The target was the tRNA-binding domain of the phenylalanine–tRNA ligase beta subunit from Prochlorococcus marinus: SEQAKNVVIGFVEEITPHPNAEKLKVCSVDVGLPKKLSIVCGAPNVKAGFHVLVAKVGAYLSSKSLKIKLSNLRGVESEGMICSLEELGIESSNEGIEILEENEANIPPIGSNAV

The starting binder was a nanobody (VHH) of 126 residues: EVQLVESGGGLVQPGGSLRLSCAASGRTFSIYDMAWYRQAPGKGRELVAGITSRGRTKYADSVKGRFTISRDNAKNTLYLQMNSLRPEDTAVYYCAAGQHPISGFYFDVDDLLQYWGQGTLVTVSS

The site combined a hydrophobic patch (Leu24, Cys41, Leu66, Leu73 and Met81) with accessible backbone at Gly42 and Ala43, basic residues (Lys23, Lys64 and Arg74) and acidic ones (Glu86, Glu87 and Glu95). The nanobody engaged it mainly through CDR3, its third complementarity-determining region. Residues are numbered sequentially along each chain, not by an antibody scheme.

All structures and binding outcomes described here were predicted by computation, and none was measured. Each mutant was made from, and compared with, the best design so far, termed the reference.

## Mutant 1: I31L

In CDR1, I31L replaced an isoleucine that only grazed the target's Lys64 and Ser65. The prediction classified the mutant as affinity-neutral, and the reference was retained. Leu31 packed against both residues, but this closer fit apparently added little.

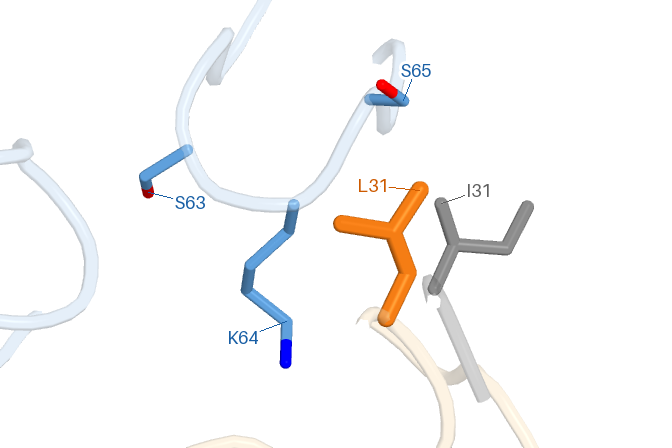
The I31L substitution, with the old side chain in gray, the new one in orange, and target residues Ser63, Lys64 and Ser65 in blue. Dashes in these pictures mark polar contacts in a single prediction; the text goes by what most predictions agree on, which may be fewer bonds.

## Mutant 2: I102V and V109H

Both substitutions lay in CDR3, where Ile102 rested on the target's Leu24, Cys41 and Leu73, and Val109 on its Arg74. Together they left predicted binding essentially unmoved and were not kept. The shorter Val102 no longer reached Leu24, while His109 met Ala21 and Leu24 instead of Arg74. Binder Ser103 also lost a hydrogen bond to the backbone of target Ile82. Gains and losses may have cancelled.

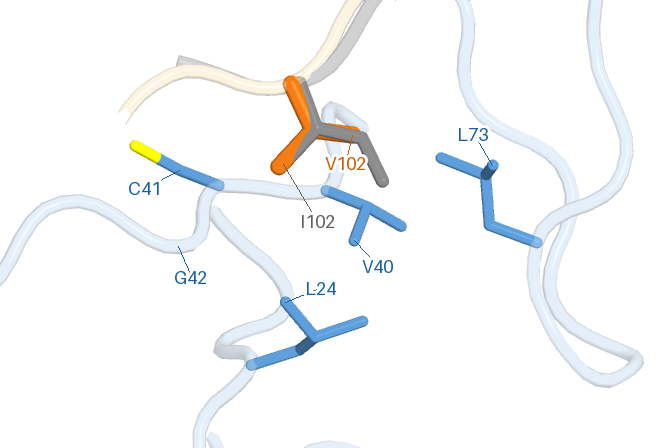
The I102V substitution with target residues Leu24, Cys41 and Leu73.

## Mutant 3: V109G and D111S

Val109 and Asp111 both lay against target Arg74, the aspartate forming a salt bridge. With glycine and serine swapped in, the nanobody was predicted to bind much like the reference, which stayed in place. Gly109 made no stable contact, but Ser111 formed a backbone hydrogen bond to Arg74, and binder Leu112 settled against the same arginine. These contacts perhaps compensated for the missing salt bridge.

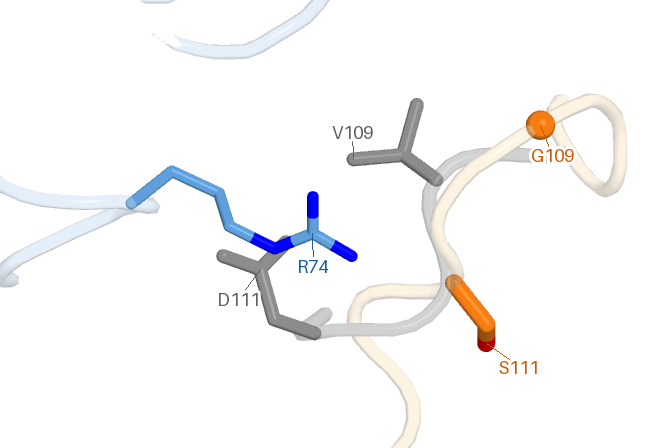
V109G and D111S near target Arg74, with the earlier binder superimposed on the new pose.

## Mutant 4: S53R and L112F

Ser53 of CDR2 lightly touched target Lys64, and Leu112 of CDR3 packed against target Leu73. Carrying S53R and L112F, the binder was expected to attach far less firmly, and the pair was rejected. The complex could not be modelled reliably, so contacts offered no explanation. Charge repulsion from Lys64 and crowding by the phenylalanine ring were both possible.

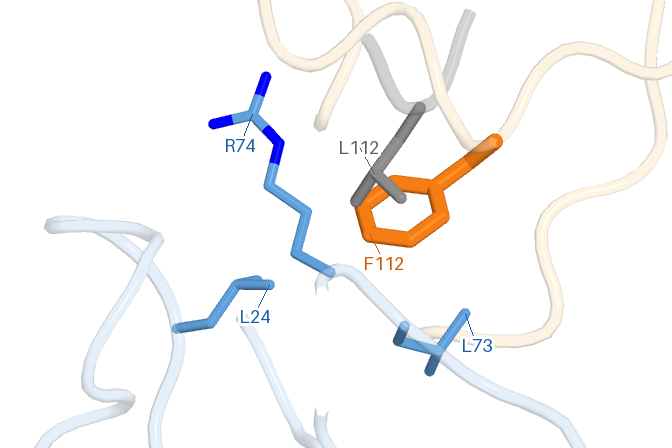
The L112F substitution with target residues Leu24, Leu73 and Arg74.

## Mutant 5: R54G and V109H

Arg54 of CDR2 formed a salt bridge with target Glu86, while Val109 leaned on target Arg74. After R54G and V109H, the modelled interface was plausibly more stable, and this mutant became the reference.

Gly54 scarcely reached Glu86, whereas His109 spanned the target's Ala21, Lys23 and Arg74. Elsewhere in the binder, Ser53 gained a hydrogen bond to target Lys64, Arg56 lost its salt bridge with Glu95 but met Asn94, and Gln99 and Ser103 each lost a hydrogen bond to target backbone. The wider reach of histidine may have helped, but V109H had also appeared in a neutral pair, so neither substitution could be credited alone.

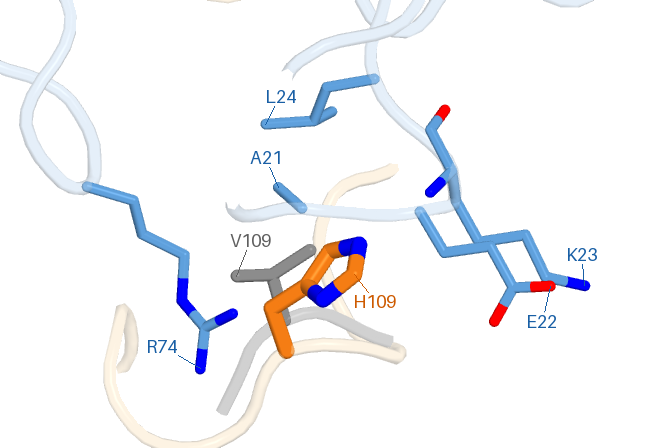
The V109H substitution with target residues Ala21 to Leu24 and Arg74.

## Mutant 6: G104T

Gly104 of CDR3 made only glancing contact with the target's Gly42, Ala43 and Glu87. G104T was classified as affinity-reducing in the prediction and was discarded. Thr104 merely brushed Glu87. Although binder Phe105 gained contact with target Pro44, Ser103 lost its backbone hydrogen bond with Gly42, Ile102 its packing against Cys41, and Ser53 its bond to Lys64. A branched side chain probably disturbed a loop conformation that glycine allowed.

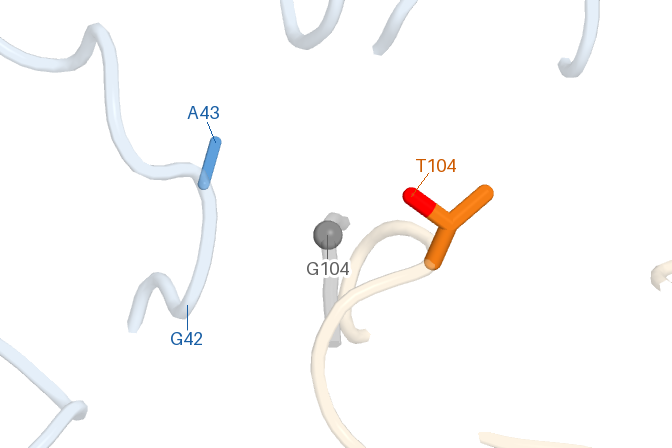
The G104T substitution beside target Gly42 and Ala43.

## Mutant 7: D108K

D108K reversed the charge of a CDR3 residue lying against target Lys23. It pushed predicted binding downward and was not retained. Lys108 still touched Lys23 and formed a salt bridge with target Glu22. The cost of bringing two lysines together may have outweighed that new pairing.

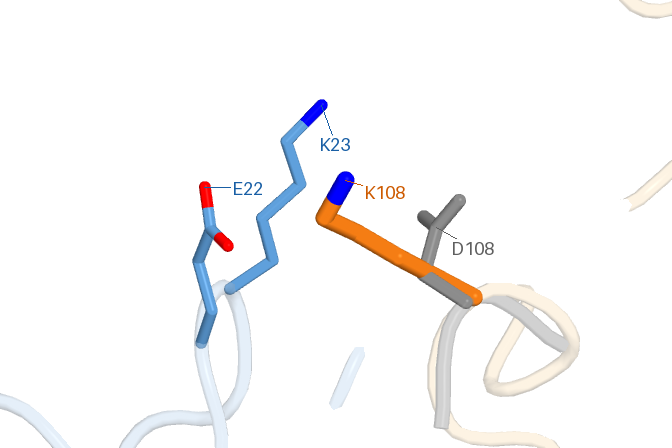
The D108K substitution beside target Glu22 and Lys23.

## Mutant 8: I102V and D108Y

Ile102 occupied the target patch formed by Leu24, Cys41 and Leu73, and Asp108 contacted target Lys23. Swapping in valine and tyrosine gave a stronger predicted binder, which became the reference.

Val102 kept Cys41 and Leu73, and Tyr108 packed against Lys23. Binder Phe105 reached target Pro44, while Arg56 now hydrogen-bonded to the backbone of Asn94 and rested on Glu95. An aromatic ring can lie favorably along a lysine side chain, which may explain the gain, although the two substitutions were not separated.

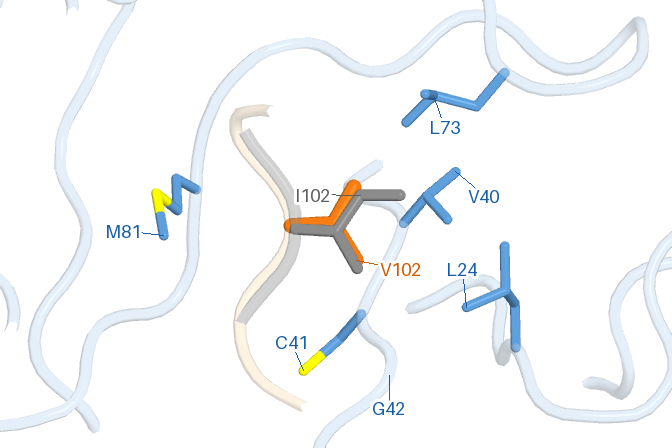
The I102V substitution among target residues Leu24, Cys41, Leu73 and Met81.

## Mutant 9: P101V and Y108D

Pro101 of CDR3 sat against target Met81, and Tyr108 against target Lys23. Carrying P101V and the reversion Y108D, the binder was predicted to attach much less firmly, so the reference stood. Val101 only skimmed Leu73 and Met81, and Asp108 hardly met Lys23. Binder His100 shifted from target Leu73 to Glu87, and Leu112 left Arg74. Losing the rigid proline may have reshaped the loop, though removal of the tyrosine could also have contributed.

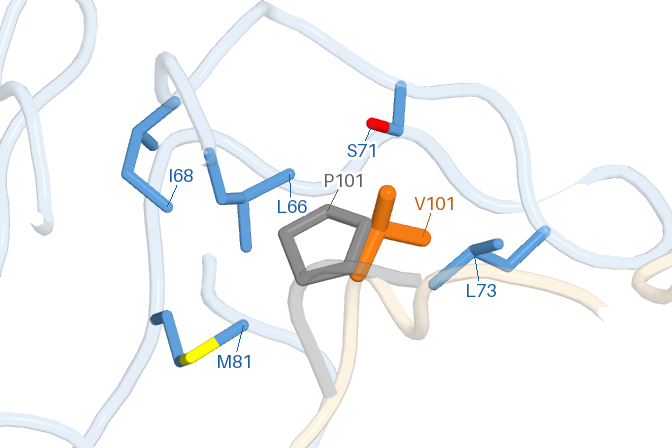
The P101V substitution with target residues Leu66, Ile68, Leu73 and Met81.

## Mutant 10: D111N

D111N replaced the aspartate that formed a salt bridge with target Arg74 by a neutral residue of similar shape. The resulting interface was computed to be less stable, and the substitution was dropped. Asn111 still packed against Arg74 and hydrogen-bonded to it, suggesting that the charge itself was useful. Serine had been tolerated here, but in an earlier reference, alongside V109G and with other contacts gained.

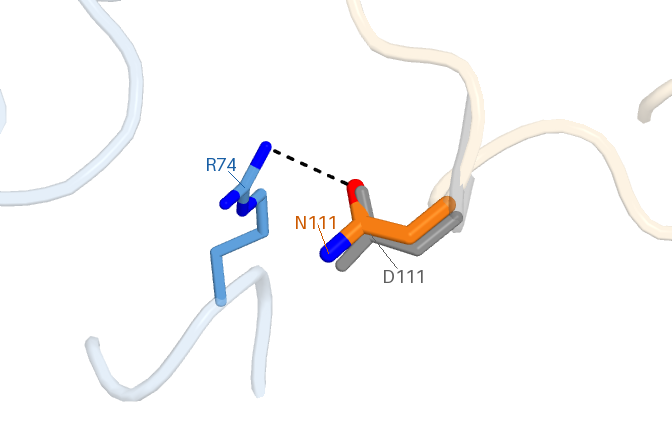
The D111N substitution beside target Arg74.

## Mutant 11: H109P and L112P

His109 now covered target residues Ala21 to Leu24 and Arg74, hydrogen-bonding to Arg74 and the Lys23 backbone. Binder Leu112 also touched Arg74. The double proline mutant was predicted to be affinity-reducing and was set aside.

Neither proline held a lasting contact. Binder Tyr106 and Tyr108 moved onto target Leu24, but His100 and Pro101 came away from Leu73 and Met81. Proline restricts the backbone and cannot donate a hydrogen bond, so the pair probably altered the loop as well as removing its contacts.

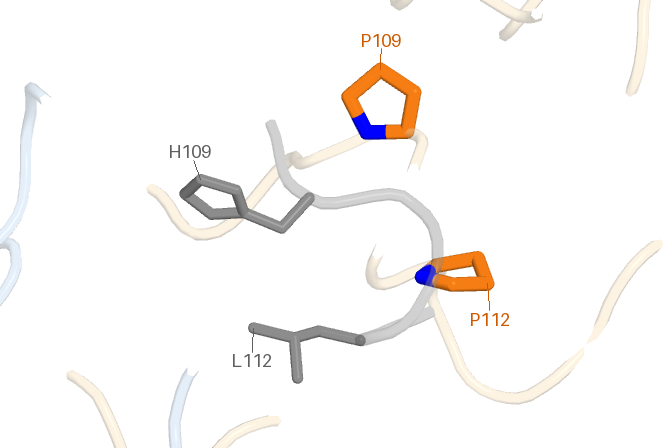
H109P and L112P, with the earlier binder superimposed on the new pose and no target residue near enough to be drawn.

## Mutant 12: Q99R and H109P

Gln99 of CDR3 hydrogen-bonded to the backbone of target Lys64 and lay against Leu66, while His109 linked the target's Lys23 loop with Arg74. Together, Q99R and H109P drove predicted binding sharply downward and were rejected. No dependable binding geometry emerged, leaving the cause uncertain. Loss of the histidine contacts and a poor fit for the longer, charged arginine were both plausible.

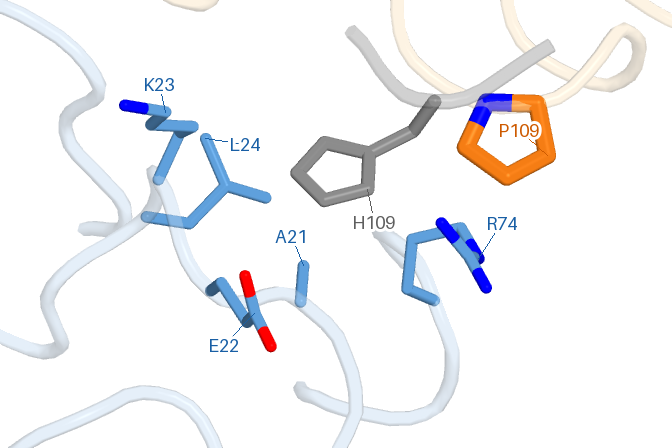
The H109P substitution with target residues Ala21 to Leu24 and Arg74.

## Mutant 13: G104E

Gly104 still lay at the edge of contact with the target's Gly42, Ala43 and Glu87. With glutamate in its place, the nanobody ended up a far weaker predicted binder, and glycine was retained. Glu104 made only marginal contact with target Pro44, Glu87 and Gly96. Binder Phe105 packed against Gly42, but Ser103 again lost its backbone bond to that residue. Repulsion from Glu87 probably compounded the difficulty of fitting a side chain here.

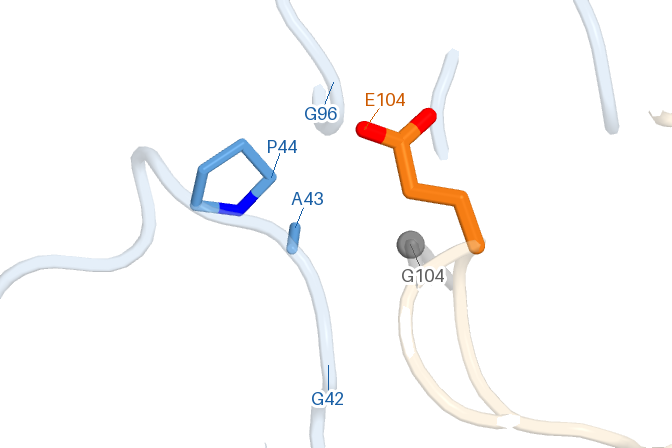
The G104E substitution with target residues Gly42, Ala43, Pro44 and Gly96.

## Mutant 14: G104T and H109E

This mutant altered both Gly104, close to target Gly42 and Glu87, and His109, which bridged Lys23 and Arg74. With both substitutions, the binder was expected to hold far less firmly, and neither was carried forward.

Thr104 hydrogen-bonded to Glu87 and touched Lys64, and binder Phe105 reached target residues Asn94 to Gly96. Glu109, however, only grazed Lys23, and the binder's Ile31, Ser53 and Arg56 all lost contacts. The new bonds apparently accompanied a less favorable seating of the nanobody, to which either substitution could have contributed.

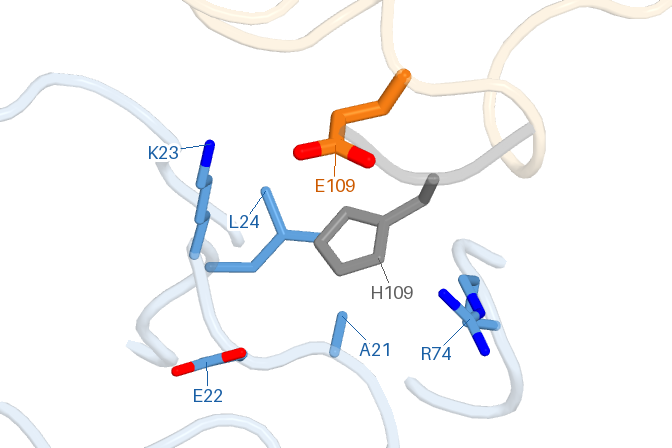
The H109E substitution with target residues Ala21 to Leu24 and Arg74.

## Mutant 15: H100N

His100 of CDR3 packed against target Leu73. After H100N, the interface was predicted to be more stable, and the mutant became the reference. Asn100 itself only brushed Leu66 and Leu73, but neighboring Gln99 regained its hydrogen bond to the backbone of target Ser65. The benefit was probably indirect, with the smaller side chain letting the loop settle better.

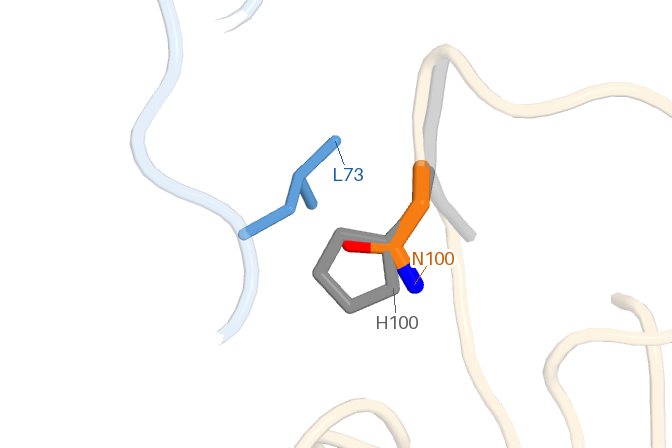
The H100N substitution beside target Leu73.

## The final design and the target's preferences

Mutant 15 was the best design overall. It carried R54G, H100N, I102V, D108Y and V109H, had a confidently modelled interface, and was predicted to bind far better than the starting nanobody.

Its sequence was: EVQLVESGGGLVQPGGSLRLSCAASGRTFSIYDMAWYRQAPGKGRELVAGITSGGRTKYADSVKGRFTISRDNAKNTLYLQMNSLRPEDTAVYYCAAGQNPVSGFYFYHDDLLQYWGQGTLVTVSS

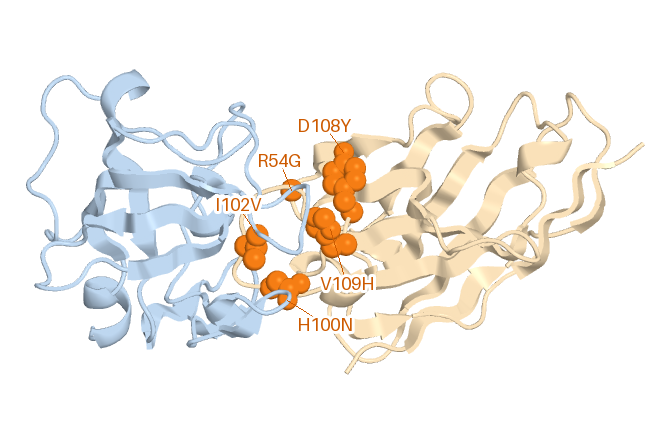
The final complex, with the target in pale blue, the binder in pale orange, and side chains differing from the start as orange spheres.

The predictions favored an interface carried mainly by CDR3. At its center, compact hydrophobic residues met the target's nonpolar patch, with Pro101 on Met81 and Val102 on Cys41 and Leu73. Binder Ser103 and Phe105 paired with the target backbone around Gly42, with glycine preferred between them. An aromatic residue at 108 and a histidine at 109 engaged the target's Lys23 loop, while an acidic residue at 111 and a leucine at 112 held Arg74.

Polar contacts completed the site. The binder's Asp33, Ser53 and Gln99 engaged target Lys64, and Arg56 paired with Glu86 and the backbone of Ser92 to Asn94. A small amide was favored over histidine at binder position 100, and the salt bridge from position 54 appeared dispensable.

The predictions argued most directly against threonine or glutamate at 104, lysine at 108 and asparagine at 111. Prolines at 109 and 112, glutamate at 109, loss of Pro101, and bulkier residues at 53, 99 and 112 were also disfavored, although only in paired substitutions. Overall, preserving the shape and backbone pairing of CDR3 appeared to matter more than adding individual side-chain contacts.